# Shaping a nanobody against a YtkA-like domain

The target is a YtkA-like domain-containing protein from a viral metagenome.

Target sequence: MANSYLKGQTIKIEGRFSENGTAVDPAIVYVRTLNPANVAVDHAYGALPNDVTKVAAGHYRYDLLLDVSGTWTYRVEGAGTHVTAMEGVVTAHAPAWALW

Starting nanobody, numbered sequentially along its chain: QVQLQESGGGLVQAGGSLRLSCAASGSDFIILFMGWYRQAPGKEREFVAGIDNNGTLFYADSVKGRFTISRDNDTVYLQMNSLKPEDTAVYYCAAHVLETGGPPRLREYWGQGTQVTVSS

Here is the predicted structure of the unmutated complex.
Amino acid sequence: MANSYLKGQTIKIEGRFSENGTAVDPAIVYVRTLNPANVAVDHAYGALPNDVTKVAAGHYRYDLLLDVSGTWTYRVEGAGTHVTAMEGVVTAHAPAWALW
Amino acid sequence: QVQLQESGGGLVQAGGSLRLSCAASGSDFIILFMGWYRQAPGKEREFVAGIDNNGTLFYADSVKGRFTISRDNDTVYLQMNSLKPEDTAVYYCAAHVLETGGPPRLREYWGQGTQVTVSS
Repeated sequence: MANSYLKGQTIKIEGRFSENGTAVDPAIVYVRTLNPANVAVDHAYGALPNDVTKVAAGHYRYDLLLDVSGTWTYRVEGAGTHVTAMEGVVTAHAPAWALW
Repeated sequence: QVQLQESGGGLVQAGGSLRLSCAASGSDFIILFMGWYRQAPGKEREFVAGIDNNGTLFYADSVKGRFTISRDNDTVYLQMNSLKPEDTAVYYCAAHVLETGGPPRLREYWGQGTQVTVSS
């Protein structure tokens, strides 16, 4: 995954969960995002507004809008029956024209 | 914040039945998942059964077919049938809730635990 984008872009955050090469669905799947202004939001599969989707067994997706310039941190977590986590960092750059 | 109140544990002979309940109370929350975990002396805590916000049921292989989980509003029940000595443990209710009094935040709450003892 590229780690540098423009403000206003949407990126796909994906999580895949498996045991011994076989896809598994944790009881709880969620994506935590921390925006450049230190605002943390949790996005849970099965919770309104239904912004975390299940693509296939063990495969989940959240589309993150990078609406603030700076460094974003995210985690994709499984909990309950299968406890696991993965993290990523991306940077959203201000458009060149915004410097004018 | 959320509080969990457990009840229904006790002593039962092998082959018997028990029913556990767990009620959640508090304000500004939506329960996404409630379930039961158990821990026997000298062993790690393990998942037993749970139910999510859509009514999807989850069972550990070791209890499937013998235990039934159900939910009524903010209360979850675990019907335990055909109990075995191996089921002896402290049973903990847990809830994963979405707190809605600000930016959505997922929190995990645990009950105090209730002892289940199955004698041979």

Every structure and binding outcome described here is computed rather than measured.

## The binder's CDR loops

Problem, trial 1: Is the variant with F to E at position 33 (CDR1) and L to F at position 106 (CDR3) predicted to bind more strongly than the template, our best design so far?

Solution: No, more weakly. The binder's F33 rests on target A27 and I28, and its L106 on target Y30 and D42. The variant cannot be placed reliably. Burying a charge against nonpolar side chains may be costly, but neither substitution is isolated.

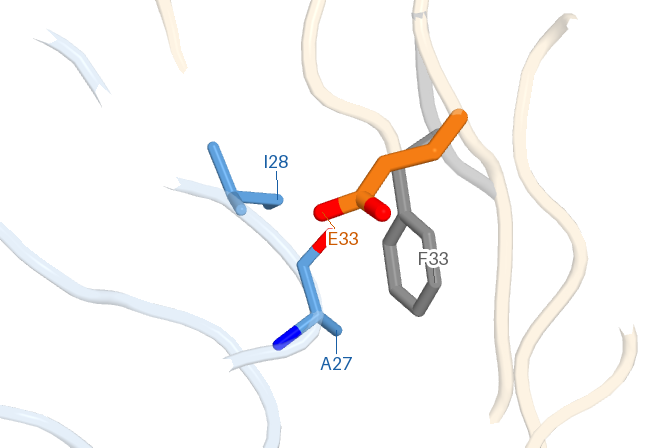
F to E at position 33, overlaid on the earlier pose by target A27 and I28, with the old side chain gray, the new orange and the target blue. Dashes in these pictures mark polar contacts in a single prediction; the text follows the consensus of the predictions, so the two can differ.

Problem, trial 2: Do N to I at position 53 and F to Y at position 58, both in CDR2, give a poorer predicted binder?

Solution: No, a better one. N53 only grazes target G46, whereas nonpolar I53 lies against G46 and A47. Y58 keeps the contact with target A27 and adds T81. The binder's L32 and L98 also gain target A44 and D42, respectively. Broader packing probably helps, though the credit cannot be divided. Both substitutions enter the template.

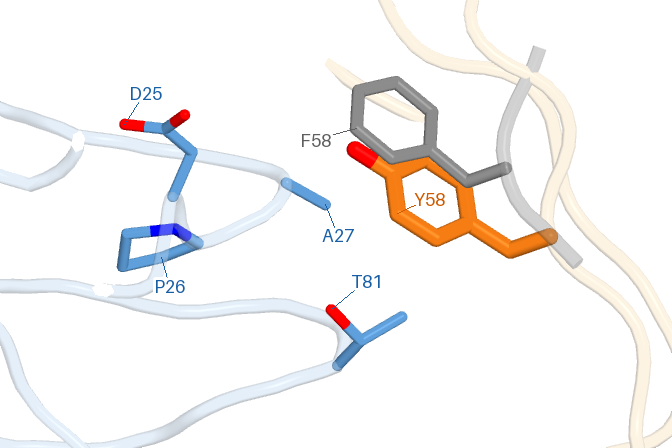
F to Y at position 58, with target D25, P26, A27 and T81.

Problem, trial 3: Does L to V at position 106 reduce predicted binding?

Solution: No, it increases it. Like leucine, valine packs against target Y30 and D42 and hydrogen bonds to D42 through its backbone. These unchanged contacts do not explain the gain. V106 is carried forward.

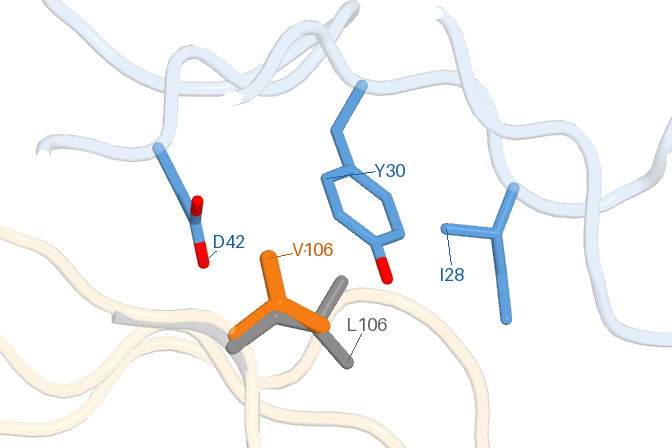
L to V at position 106, with target I28, Y30 and D42.

Problem, trial 4: Is Y to I at position 58 expected to strengthen binding?

Solution: No, binding is about equivalent. Isoleucine still meets target A27 but loses T81, suggesting that neither the ring nor its reach to T81 is essential. The template keeps Y58.

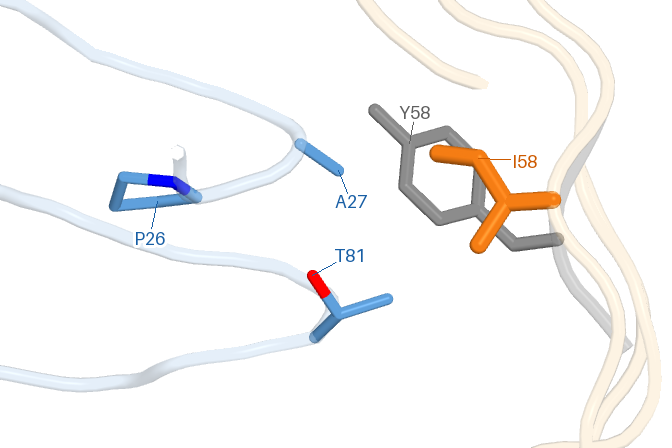
Y to I at position 58, with target P26, A27 and T81.

Problem, trial 5: Does D to M at position 52, in CDR2, make a poorer predicted binder?

Solution: Yes, a poorer one. Methionine packs against target A27, which aspartate only brushes, but the binder's I53 loses target A47. The longer, nonpolar side chain may displace its neighbour.

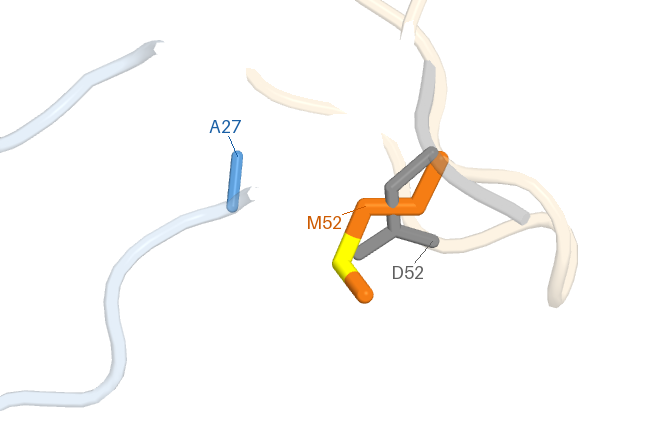
D to M at position 52, with target A27.

## Around the target's Y30

Problem, trial 6: Do N to G at position 54 (CDR2) and V to I at position 106 reduce modelled binding?

Solution: Yes, they reduce it. Glycine gives up asparagine's faint touch on target Y45 and G46, while I106 keeps valine's contacts with target Y30 and D42. This pair alone cannot show which substitution is responsible.

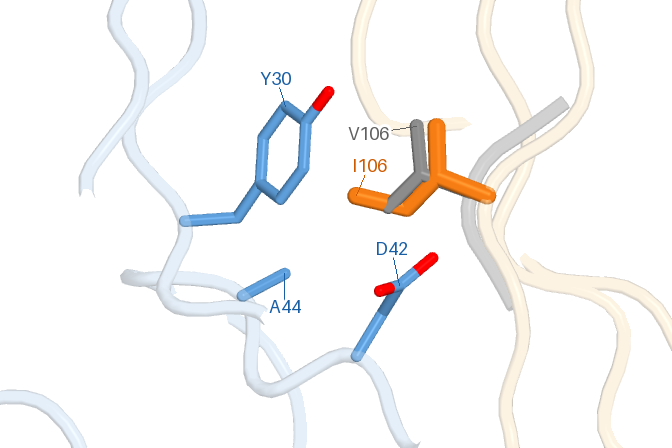
V to I at position 106, with target Y30, D42 and A44.

Problem, trial 7: Is the variant with L to S at position 32, in CDR1, a stronger predicted binder?

Solution: No, a far weaker one. Leucine covers target I28 and A44. Serine loses both and hydrogen bonds to target Y30, as the binder's H96 now does too. These polar links apparently cannot replace the hydrophobic packing.

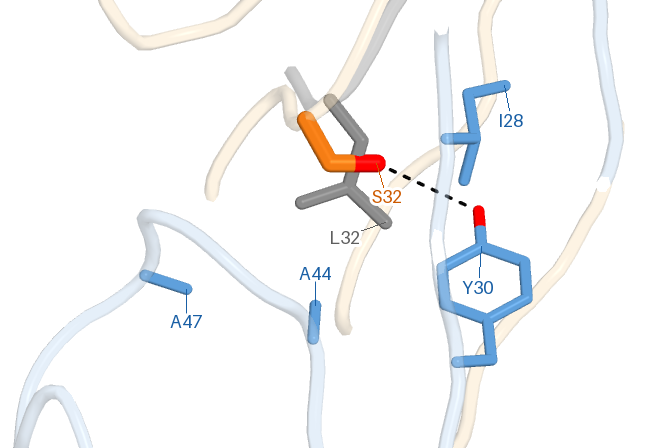
L to S at position 32, with target I28, Y30, A44 and A47.

Problem, trial 8: Does V to H at position 106 yield a poorer binder in the predictions?

Solution: No, a roughly equivalent one. Histidine preserves the packing on target Y30 and D42 and the backbone bond to D42, and adds a hydrogen bond to Y30. A larger, polar side chain can thus fit here, but V106 stays.

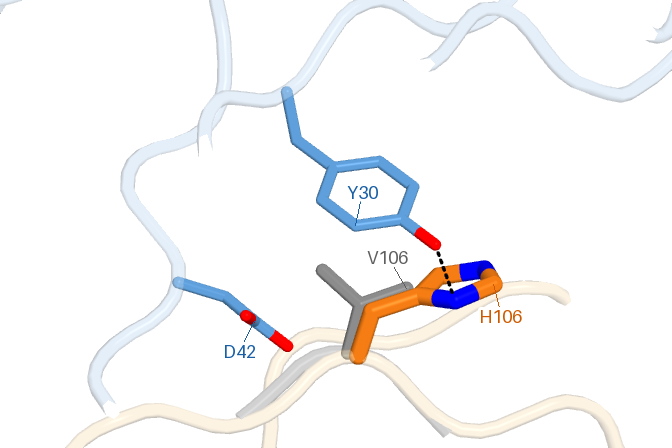
V to H at position 106, with target Y30 and D42.

Problem, trial 9: Does V to I at position 106, on its own, lower predicted binding?

Solution: Yes, it lowers it. The contacts with target Y30 and D42 persist and offer no explanation. Size alone is an unlikely cause, since histidine is tolerated. This substitution could account for the loss in trial 6.

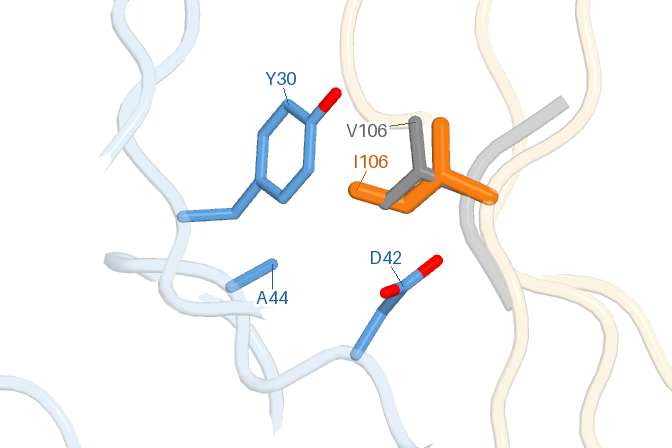
V to I at position 106, with target Y30, D42 and A44.

## The target's Y45–A47 loop and the nearby strands

Problem, trial 10: Are I to W at position 53 and Y to E at position 58 predicted to strengthen binding?

Solution: No, they weaken it. Tryptophan lies on target Y45 and G46 instead of G46 and A47. Glutamate trades tyrosine's packing on target A27 and T81 for a hydrogen bond to T81. The binder's P103 also loses target V39. Either substitution could be the cause.

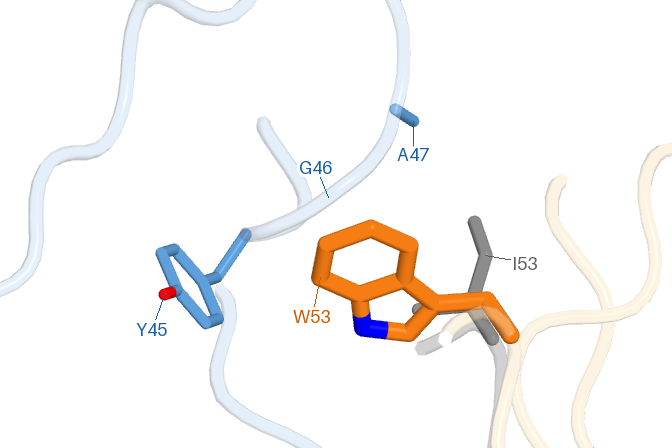
I to W at position 53, with target Y45, G46 and A47.

Problem, trial 11: Do Y to F at position 58 and V to T at position 106 give a poorer modelled binder?

Solution: Yes, a poorer one. F58 retains target A27 and T81. T106 keeps valine's contacts and adds hydrogen bonds to target R32 and D42. Shedding water from threonine's hydroxyl may cost more than those bonds repay, but the lost tyrosine hydroxyl could also matter.

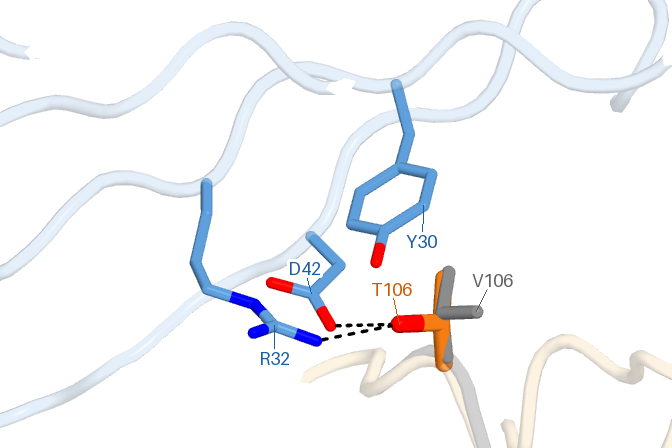
V to T at position 106, with target Y30, R32 and D42.

Problem, trial 12: Does I to F at position 53 reduce predicted binding?

Solution: Yes, it does. Like tryptophan, phenylalanine exchanges target A47 for Y45 while keeping G46, and the binder's P103 again loses target V39. A bulky ring here may shift the binder enough to disturb CDR3.

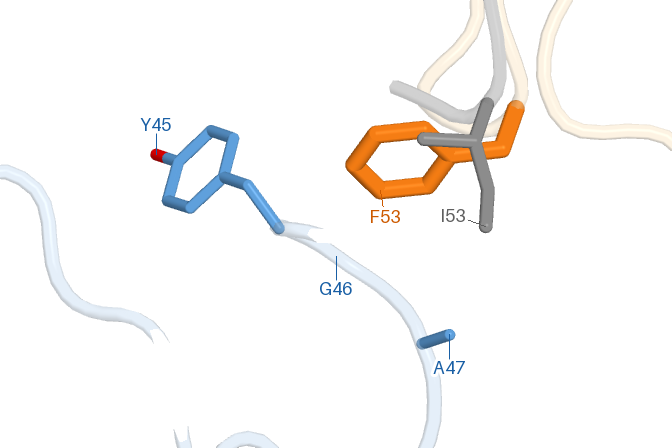
I to F at position 53, with target Y45, G46 and A47.

Problem, trial 13: Is the variant with L to Y at position 32 expected to bind more strongly?

Solution: No, far more weakly. Tyrosine keeps target I28 and A44, reaches Y30, Y45 and G46, and hydrogen bonds to the Y45 backbone. New bonds also join binder Y37 to the target's G80 backbone, and the binder's V106 backbone to target R32. Yet binder I53 loses both G46 and A47, suggesting that the ring crowds it off that target loop.

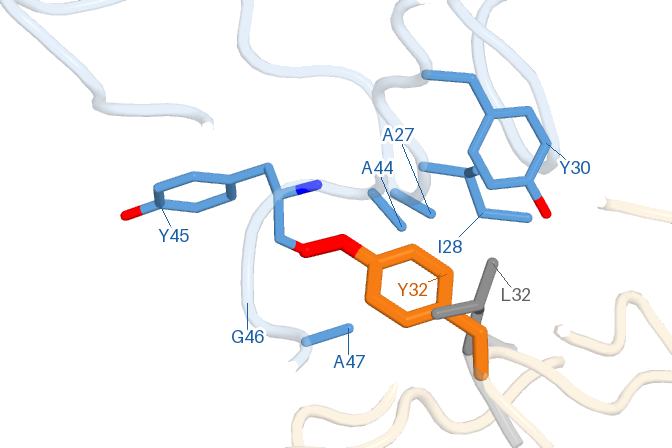
L to Y at position 32, with target A27, I28, Y30, A44, Y45, G46 and A47.

## Where CDR1 and CDR2 meet the target

Problem, trial 14: Does F to V at position 33 make a poorer predicted binder?

Solution: Yes, a poorer one. Phenylalanine spans target A27 and I28, whereas valine reaches only I28. Being nonpolar seems insufficient without the size to cover both.

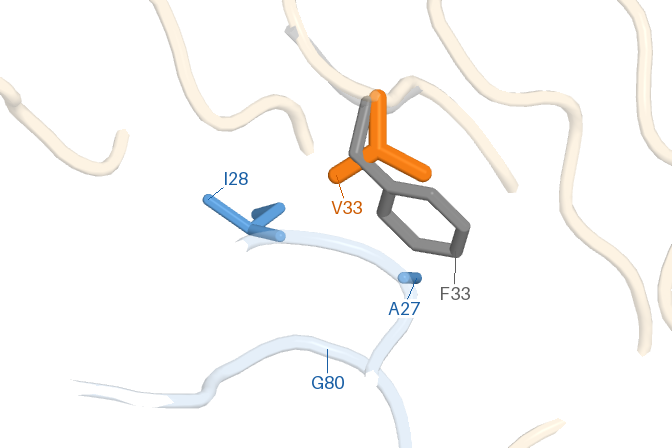
F to V at position 33, with target A27, I28 and G80.

Problem, trial 15: Does D to L at position 52 reduce computed binding?

Solution: Yes, it reduces it. Leucine, like aspartate, scarcely meets target A27. The binder's H96 gains target A79, but its I53 loses G46 and A47. As with methionine, a hydrophobic residue here appears to unseat its neighbour.

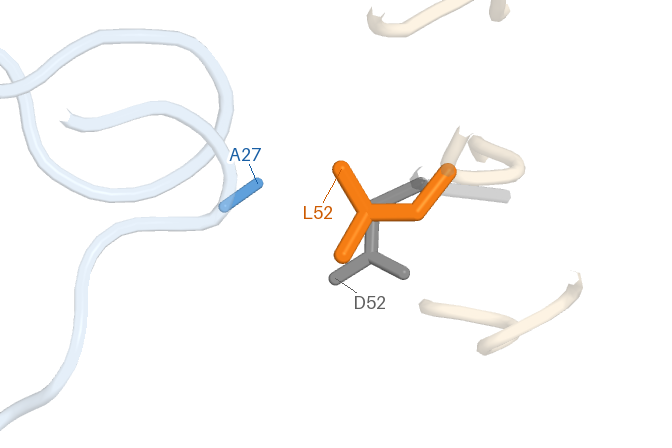
D to L at position 52, with target A27.

Problem, trial 16: Do L to V at position 32 and N to H at position 54 give a stronger predicted binder?

Solution: No, a weaker one. V32 still contacts target I28 and A44, and H54 rests on target Y45, which asparagine only skims. Valine might fill the space less well than leucine, but the contacts identify no clear cause.

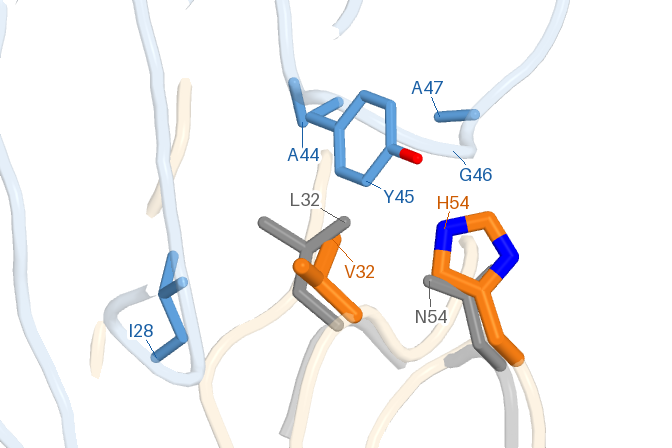
L to V at position 32 and N to H at position 54, with target I28, A44, Y45, G46 and A47.

Problem, trial 17: Does D to N at position 52 produce a poorer binder in the predictions?

Solution: No, a better one. Aspartate makes only glancing contact with target A27, while asparagine hydrogen bonds to its backbone. The amide is similar in size, uncharged and able to donate a hydrogen bond, which plausibly explains the gain. N52 joins the template.

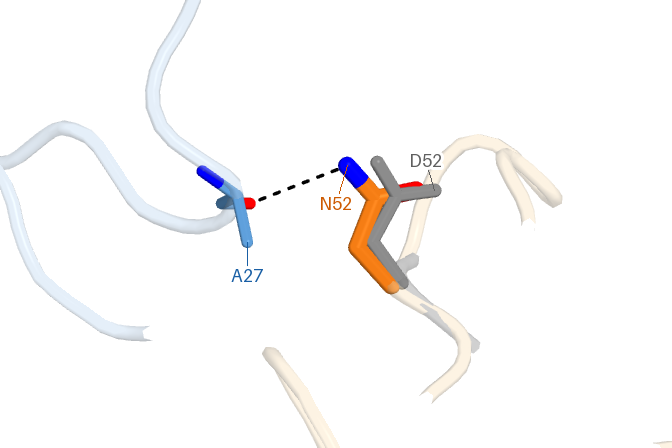
D to N at position 52, with target A27.

Problem, trial 18: Do F to A at position 33 and Y to A at position 58 reduce predicted binding?

Solution: Yes, they do. The binder's A33 keeps target I28 but loses A27, and its A58 no longer holds target A27 or T81. Removing both rings probably leaves A27 poorly covered, though their separate costs are unknown.

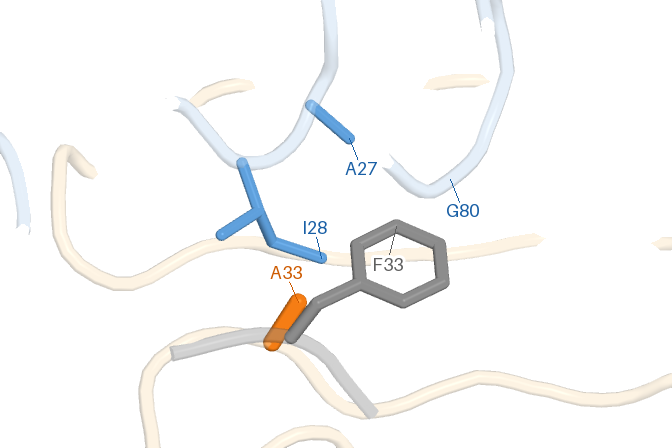
F to A at position 33, with target A27, I28 and G80.

Problem, trial 19: Is N to V at position 54 predicted to strengthen binding?

Solution: No, binding is about the same. Valine packs against target Y45, replacing asparagine's light touch on Y45 and G46. This contact seems to add little, and the template keeps N54.

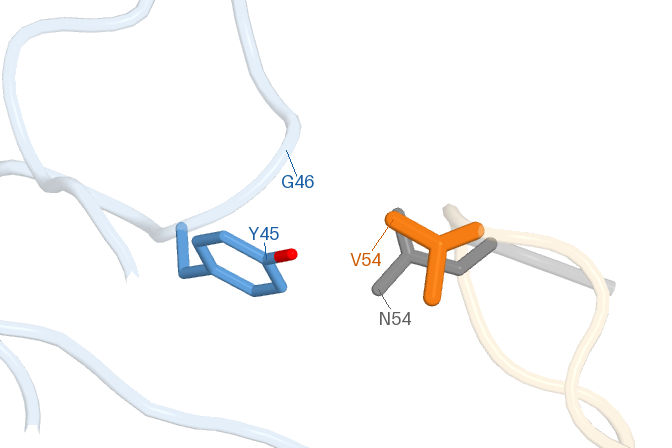
N to V at position 54, with target Y45 and G46.

## The whole interface

The best design comes from trial 17 and carries D to N at position 52, N to I at 53, F to Y at 58 and L to V at 106. It is predicted to bind far better than the start, with moderate confidence in the modelled interface.

Final sequence: QVQLQESGGGLVQAGGSLRLSCAASGSDFIILFMGWYRQAPGKEREFVAGININGTLYYADSVKGRFTISRDNDTVYLQMNSLKPEDTAVYYCAAHVLETGGPPRVREYWGQGTQVTVSS

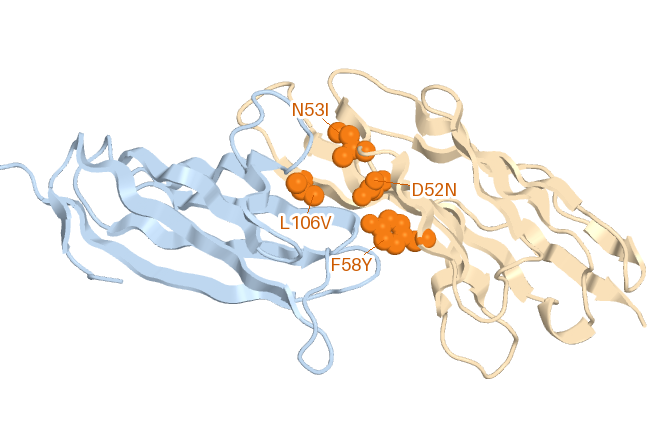
The final complex, with the target pale blue, the binder pale orange and side chains that differ from the start as orange spheres.

The predictions favor hydrophobic cover for target A27, I28 and A44, supplied by leucine at binder position 32 and phenylalanine at 33. In CDR2, they favor asparagine at 52 to bond with the target's A27 backbone, isoleucine at 53 against G46 and A47, and tyrosine or isoleucine at 58. Position 54 accepts asparagine or valine.

In CDR3, valine or histidine at 106 suits target Y30 and D42. The binder's P104 pairs backbone to backbone with D42, and its R105 forms a salt bridge with D42 despite lying near the like-charged target R32. Neither position is varied here.

The predictions disfavor serine or tyrosine at binder position 32, smaller residues at 33, methionine or leucine at 52, aromatic rings at 53, and leucine or isoleucine at 106. They also caution against adding contacts at the expense of the binder's I53 packing on the target loop.